# Substitutions in a nanobody against a PqqD family protein

The target is a PqqD family protein from Clostridium perfringens.

Target sequence: MVVSKNIYYRFESEINNGTLYIFDIIKQKIIKSNYFSYLIISNIDKNKSYSEIIAIISEVFKDYSKNEIEGLLNQGIEYLKKYEVLE

Starting nanobody, numbered sequentially along the chain: EVQLVESGGGLVKPGGSLRLSCAASGFTLRLYLMAWFRQAPGKEREFVSAIDLLGITQYADSVKGRFTISRDNAKNSLYLQMNSLRAEDTAVYYCARANNAVVEVGVELVDYWGQGTLVTVSS

The predicted pose of the binder on its target:
């Protein structure tokens, strides 16, 4: 699973408590997303494994169980794949 | 089966307060972005407020400082406290669910809607 080569992204920490801007250069469209999606995309880009990404997200969302973090990650991945951000 | 059931609507005088509730079933509420929308007669459904998985809240400019969104994860319920109500707040209020990756919630990004609860603000 990789970030599409047609995608550029930028995270702006000071806009709406963190806004991820995702640019698709082929479709010429911009998608806005959040810090959670940024944690997913950026760590996939760094070649982190699924289990490593779970661990990273768990440190941020400490009041969530591991099963809940897996559910959140799977939903985020499905959303990003639907918009062809992830391949 | 996902269900969202709103309650707490009614008739209230200008300046008054009302608390809306949304009971969620078929899913764990805190795993999603949850929102309130409203639709006044003859108008398009519009965004009111949202709370995301991080607990970060958003409000339409027209309701900032008067409305407060909250959730109770143990009861799997979403709430909207509405204070200093005005005639222009009269609408059917809808509970809405969206993917946890969504930031700006438009009607096209909502995957489940409640049935709505009517709020009437009138002298």
């Amino acid at each position: 699973m990789v970030v599409s080569k047609n995608i550029y992204y930028r995270f702006e920490s000071e806009i709406n408590n963190g806004t991820l801007y995702i640019f698709d250069i082929i479709k010429q469209k911009i998608i806005k997303s959040n810090y959670f999606s940024y944690l997913i995309i950026s760590n996939i880009d760094k070649n982190k494994s699924y289990s490593e990404i779970i661990a990273i997200i768990s440190e941020v969302f400490k009041d969530y169980s591991k099963n809940e973090i897996e559910g959140l990650l799977n939903q985020g991945i499905e959303y990003l794949k639907k918009y062809e951000v992830l391949e | 089966e996902v269900q969202l059931v709103e309650s707490g609507g009614g008739l209230v005088k200008p300046g008054g307060s009302l608390r809306l509730s949304c009971a969620a079933s078929g899913f764990t509420l805190r795993l999603y972005l949850m929102a309130w929308f409203r639709q006044a007669p003859g108008k398009e459904r519009e965004f009111v407020s949202a709370i995301d998985l991080l607990g970060i809240t958003q409000y339409a400019d027209s309701v900032k400082g008067r409305f407060t969104i909250s959730r109770d994860n143990a009861k799997n319920s979403l709430y909207l406290q509405m204070n200093s109500l005005r005639a222009e707040d009269t609408a059917v209020y809808y509970c809405a669910r969206a993917n946890n990756a969504v930031v700006e919630v438009g009607v096209e990004l909502v995957d489940y809607w409640g049935q709505g609860t009517l709020v009437t603000v009138s002298s």

Every structure and binding effect described here is computed rather than measured.

## Step 1

Problem: Do Leu31Ile, Tyr32Ser and Val102Thr together improve the binder's affinity?

Solution: No, predicted affinity drops. Originally, Leu31 in CDR1 rests against target Tyr64, Glu68 and Leu72, neighbouring Tyr32 against target Gln75, and Val102 in CDR3 against target Tyr79. The variant cannot be placed reliably, so contacts cannot explain the loss. The starting design remains the template, meaning the best design so far.

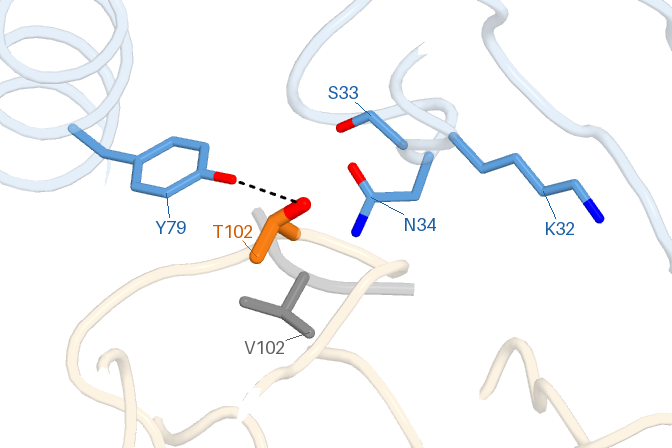
Val102Thr near target Lys32, Ser33, Asn34 and Tyr79, with the old side chain gray, the new one orange and target residues blue. Each close-up shows one of several predicted models, with close polar atoms joined by dashes; only those that persist from model to model count as bonds in the text.

## Step 2

Problem: Is Ala101Phe an improvement or a regression over the template?

Solution: Neither; predicted binding is on par, and alanine stays. Both residues make a backbone hydrogen bond to target Ser33 and touch target Tyr79. The ring also reaches target Phe36, Gln75 and Gly76, but binder Leu54 and Asn100 lose packing, perhaps cancelling the gain.

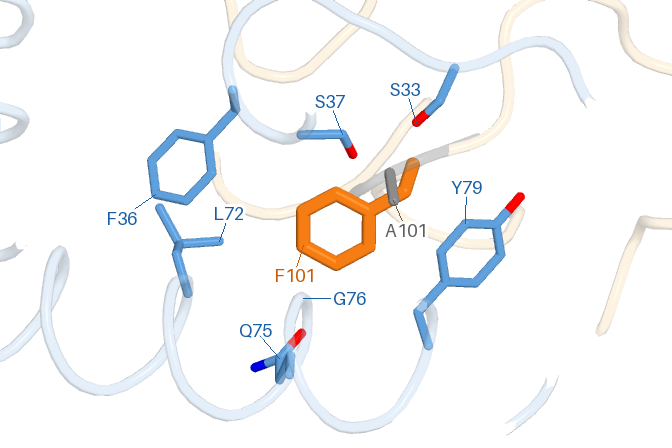
Ala101Phe with target Ser33, Phe36, Gln75, Gly76 and Tyr79.

## Step 3

Problem: Would Val102Thr alone strengthen the binder's grip?

Solution: No, modelled binding stays roughly where it was, and the template keeps valine. Threonine has a similar shape and likewise leans on target Tyr79. This suggests that the loss in step 1 involves the CDR1 substitutions.

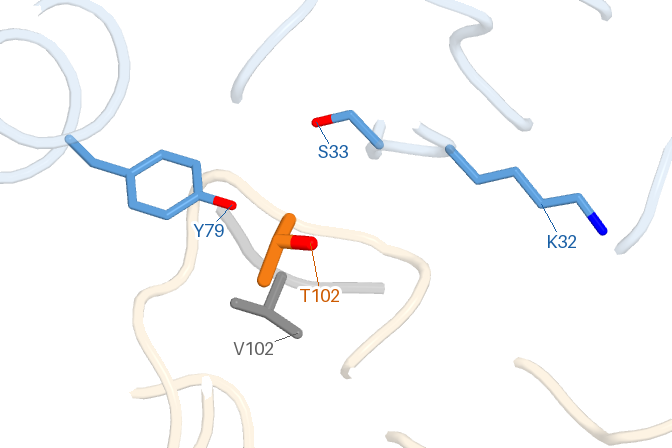
Val102Thr with target Lys32, Ser33 and Tyr79.

## Step 4

Problem: Is the variant with Leu31Ile and Tyr32Ile a weaker or stronger partner?

Solution: Far weaker, by prediction. The original pair covers target Tyr64, Glu68, Leu72 and Gln75, whereas the variant finds no dependable placement. Either substitution, or their combination, could be responsible.

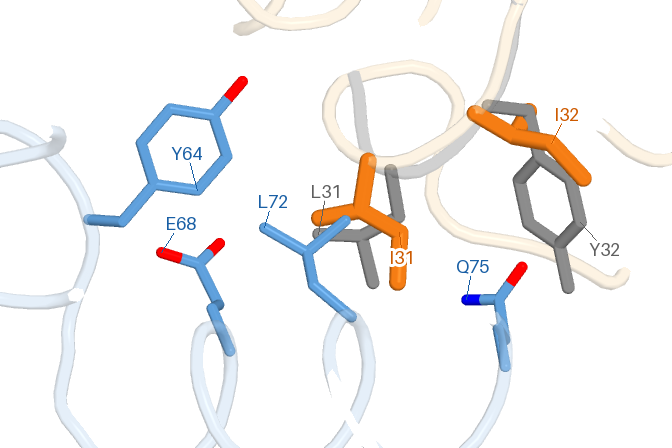
Leu31Ile and Tyr32Ile laid onto the template's pose, with target Tyr64, Glu68, Leu72 and Gln75.

## Step 5

Problem: Are Tyr32Gln, Leu54Ile and Val103Gln a gain-of-affinity combination?

Solution: No, they sharply reduce computed affinity. In the template, Tyr32 meets target Gln75, Leu54 in CDR2 meets target Tyr35 and Phe61, and Val103 in CDR3 meets target Ser33 and Asn34. Flexible, polar glutamines may pack less well, but the variant's placement is too uncertain to tell.

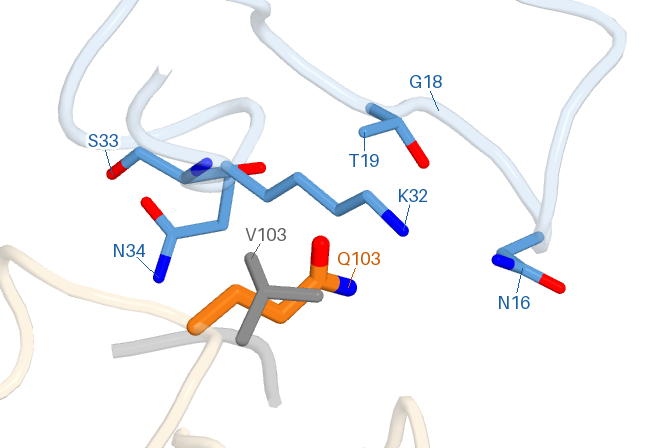
Val103Gln with target Asn16, Lys32, Ser33 and Asn34.

## Step 6

Problem: Does Ala101Leu improve affinity for the target?

Solution: Yes, predicted affinity improves, and this variant becomes the template. Leucine keeps alanine's contacts with target Ser33 and Tyr79, adds packing against target Phe36, Ser37, Gly76 and Leu80, and forms a main-chain hydrogen bond with target Asn34. It seems to fit this largely nonpolar recess better than the rigid phenylalanine does. Binder Tyr32, Asn99 and Glu104 also gain hydrogen bonds, to target Gln75, Tyr83 and Asn16 respectively.

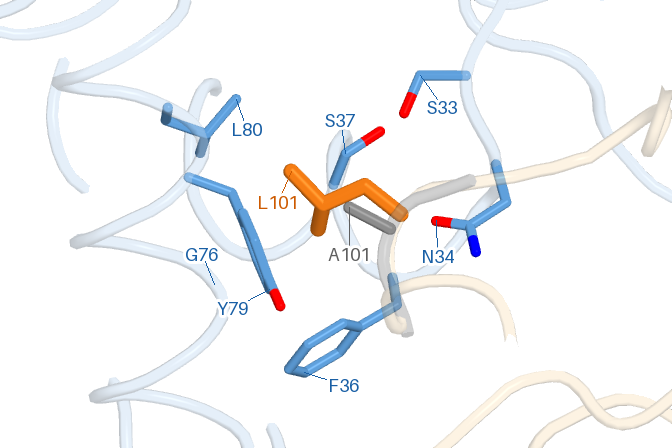
Ala101Leu with target Asn34, Phe36, Ser37, Gly76, Tyr79 and Leu80.

## Step 7

Problem: In terms of binding, is Leu31Tyr with Ile56Leu an improvement or a regression?

Solution: A predicted regression. Tyr31 keeps leucine's packing partners and adds a hydrogen bond to target Glu68, while position 56 in CDR2 still touches target Asn17. However, binder Asn100 and Glu104 lose hydrogen bonds to target Leu72 and Asn16. The pair may disturb the fit elsewhere.

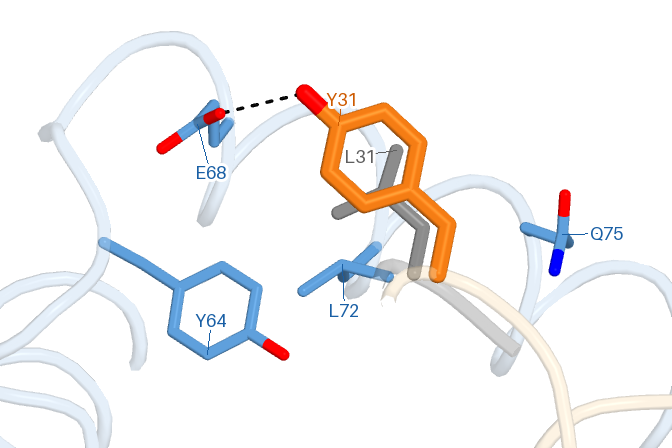
Leu31Tyr with target Tyr64, Glu68, Leu72 and Gln75.

## Step 8

Problem: Would Leu54Tyr strengthen how the binder grips the target?

Solution: No, it weakens the modelled grip. Leucine touches target Phe61, and tyrosine extends this to target Tyr35 and Val60, but binder Asn99 loses its hydrogen bond to target Tyr83. The wider local contact does not explain the decline.

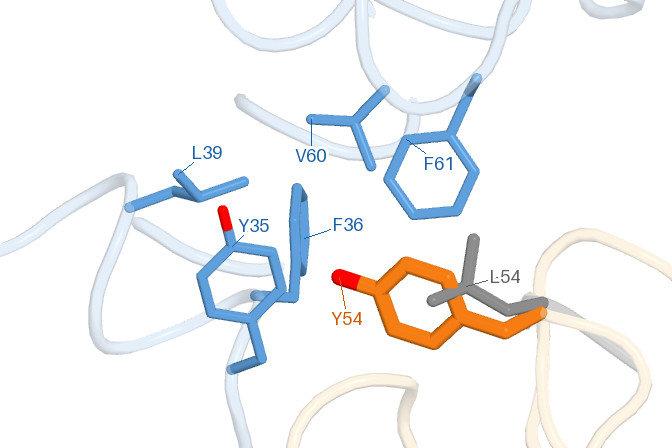
Leu54Tyr with target Tyr35, Val60 and Phe61.

## Step 9

Problem: Do Leu31Lys, Asn99Asp and Leu101Ile make a weaker or stronger partner?

Solution: Much weaker, the prediction indicates. Lys31 holds target Leu72 but lets go of Tyr64 and Glu68. Asp99 stays against target Tyr79 without bonding to Tyr83, and Ile101 loses target Asn34 and Phe36. New charges at packed positions and altered branching could each contribute.

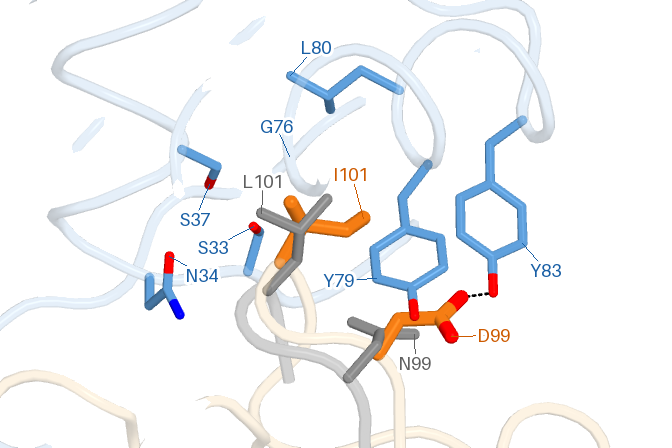
Leu101Ile and Asn99Asp with target Asn34, Ser37, Tyr79, Leu80 and Tyr83.

## Step 10

Problem: Is Val103Ala a gain-of-affinity substitution?

Solution: No, it reduces expected affinity. Valine spans target Lys32, Ser33 and Asn34, while the shorter alanine misses Asn34. The main-chain bond from binder Leu101 to that residue also disappears, so valine's bulk probably helps seat CDR3 along the target strand.

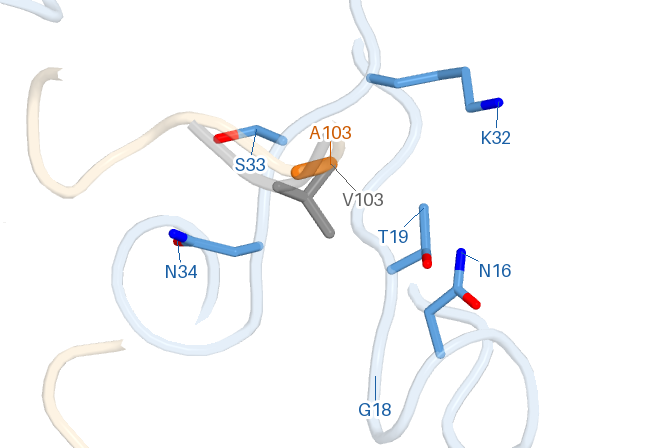
Val103Ala with target Lys32, Ser33 and Asn34.

## Step 11

Problem: Can you tell whether Val102His improves affinity?

Solution: Predicted affinity drops steeply. Valine makes a backbone hydrogen bond to target Asn34, whereas histidine only grazes target Ile31, Lys32 and Tyr83. Binder Tyr32 also parts from target Gln75. Since threonine is tolerated in step 3, this position may need a compact side chain branched near the backbone.

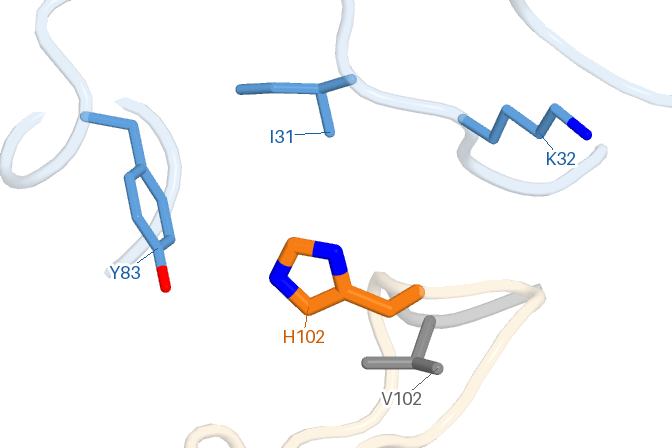
Val102His with target Ile31, Lys32 and Tyr83.

## Step 12

Problem: Is Tyr32Arg with Leu101Arg an improvement or a regression?

Solution: A large regression in computed binding. Arg32 gives up target Gln75 and finds no lasting partner. Arg101 touches only target Gln75 and Tyr79, losing leucine's backbone bonds, and the binder shifts position. The recess probably suits a long, charged side chain poorly, though neither substitution is tested alone.

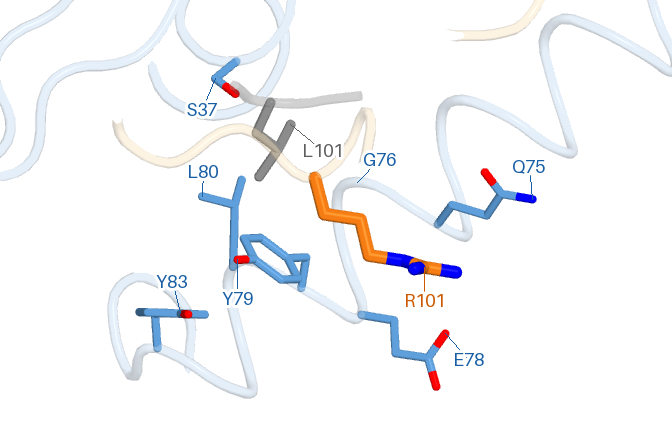
Leu101Arg with target Gln75, Gly76, Glu78 and Tyr79.

## Step 13

Problem: Would Leu54Ile alone tighten the binder's hold?

Solution: No, the predicted hold weakens. Both isomers contact target Phe61, although the bond between binder Asn99 and target Tyr83 is lost. The contacts offer little explanation, but with tyrosine also unfavourable, leucine's particular shape may matter.

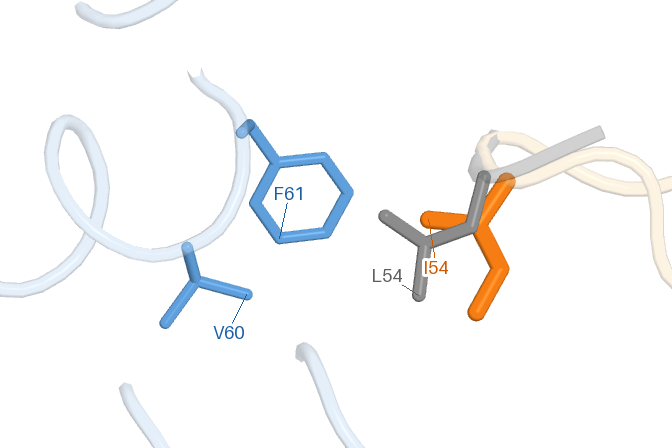
Leu54Ile with target Val60 and Phe61.

## Step 14

Problem: Is the Asn100Thr variant a weaker or stronger partner?

Solution: Apparently neither, as modelled, so asparagine stays. Threonine keeps the contacts with target Asn34 and Phe36, and trades a hydrogen bond to the backbone of target Leu72 for packing against Leu72 and Gln75. Gains and losses here and elsewhere seem to balance.

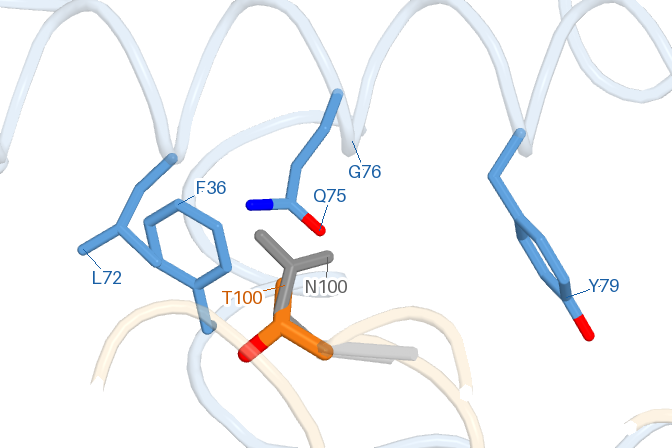
Asn100Thr with target Phe36, Leu72 and Gln75.

## Step 15

Problem: Are Leu31Ile, Leu101Ala and Leu109Asp a gain-of-affinity combination?

Solution: Yes, computed affinity improves, and all three enter the template. Ile31 keeps leucine's partners, adds target Gly71 and makes a backbone hydrogen bond to target Gln75. Ala101 retains only target Ser33 and Tyr79. Asp109 in CDR3 brushes target Tyr83, where leucine has no stable contact.

Closer engagement of the target helix, which binder Thr28 and Asn99 share in, may outweigh the packing lost at 101, but no single substitution can be credited. Because Ile31 is accommodated here, losing Tyr32 becomes the likelier problem in steps 1 and 4.

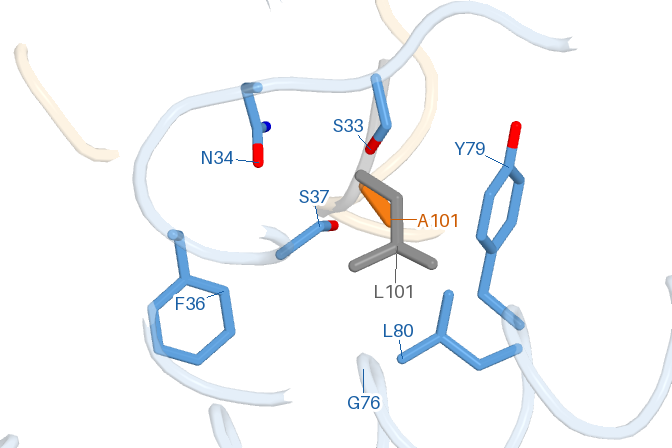
Leu101Ala with target Ser33, Phe36, Gly76, Tyr79 and Leu80.

## Step 16

Problem: Is Thr28Ser with Val102Ile an improvement or a regression?

Solution: A predicted improvement, and both are carried forward. Thr28 in CDR1 only rests against target Glu68, while serine also hydrogen-bonds to it, a natural pairing of hydroxyl and carboxylate. Ile102 preserves valine's branching and its contact with target Tyr79. Binder Leu53 regains target Phe36, although some hydrogen bonds elsewhere are lost. Either substitution could supply the benefit.

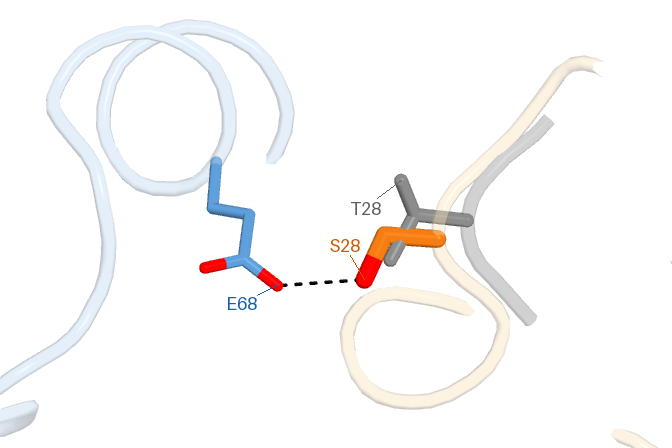
Thr28Ser with target Glu68.

## Step 17

Problem: Would Tyr32Leu, Leu54Ile and Ile102His strengthen the grip?

Solution: No, they greatly weaken the modelled grip. Leu32 loses target Gln75, Ile54 still meets target Phe61, and His102 exchanges target Tyr79 for glancing contact with Lys32 and Asn34. Ile54 and His102 are each unfavourable alone in earlier steps, so the cost of Leu32 remains uncertain.

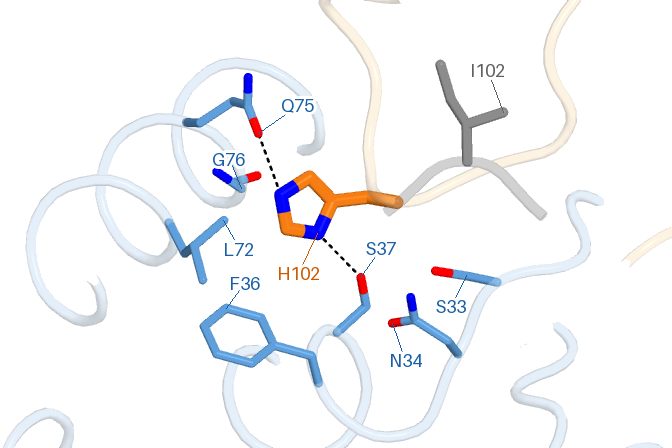
Ile102His with target Ser33, Asn34, Phe36 and Gln75.

## What the target wants from a binder

The best design overall comes from step 16 and is predicted to bind far better than the start. It carries Thr28Ser, Leu31Ile, Val102Ile and Leu109Asp.

Final sequence: EVQLVESGGGLVKPGGSLRLSCAASGFSLRIYLMAWFRQAPGKEREFVSAIDLLGITQYADSVKGRFTISRDNAKNSLYLQMNSLRAEDTAVYYCARANNAIVEVGVEDVDYWGQGTLVTVSS

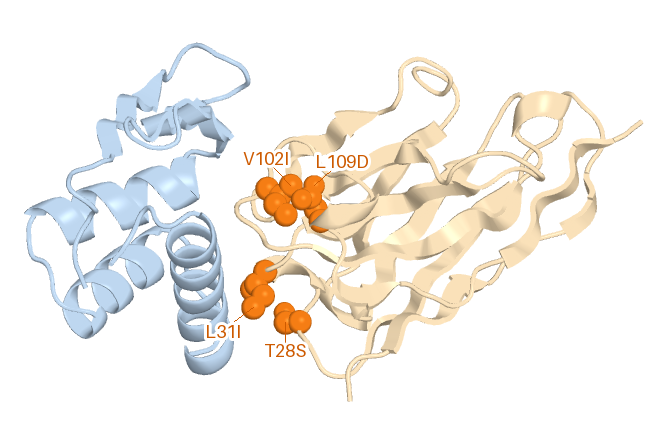
The final complex, with the target pale blue, the binder pale orange and side chains that differ from the start as orange spheres.

The predictions favor a CDR1 that follows the target helix from Glu68 to Gln75. In the best design, binder Ser28 offers a hydroxyl and Arg30 a salt bridge to target Glu68, aliphatic Ile31 lies against target Tyr64 and Leu72, and Tyr32 covers target Gln75. Every variant lacking that tyrosine fares worse, although it is never replaced alone. In CDR2, binder Leu53 and Leu54 supply nonpolar packing around target Phe61, with leucine preferred to isoleucine or tyrosine at 54.

In CDR3, the predictions favor backbone hydrogen bonds to target Ser33 and Asn34, with uncharged side chains around target Tyr79. Binder position 100 accepts asparagine or threonine. Position 101 suits a nonpolar residue: leucine beats alanine in isolation, though the best design has alanine. Position 102 takes valine, threonine or isoleucine, while Val103 lies along the target strand and Glu104 pairs with target Lys32.

The predictions argue against histidine at binder position 102 and alanine at 103. Less certainly, because they appear only in combinations, charged residues at 31, 32, 99 and 101 are also best avoided.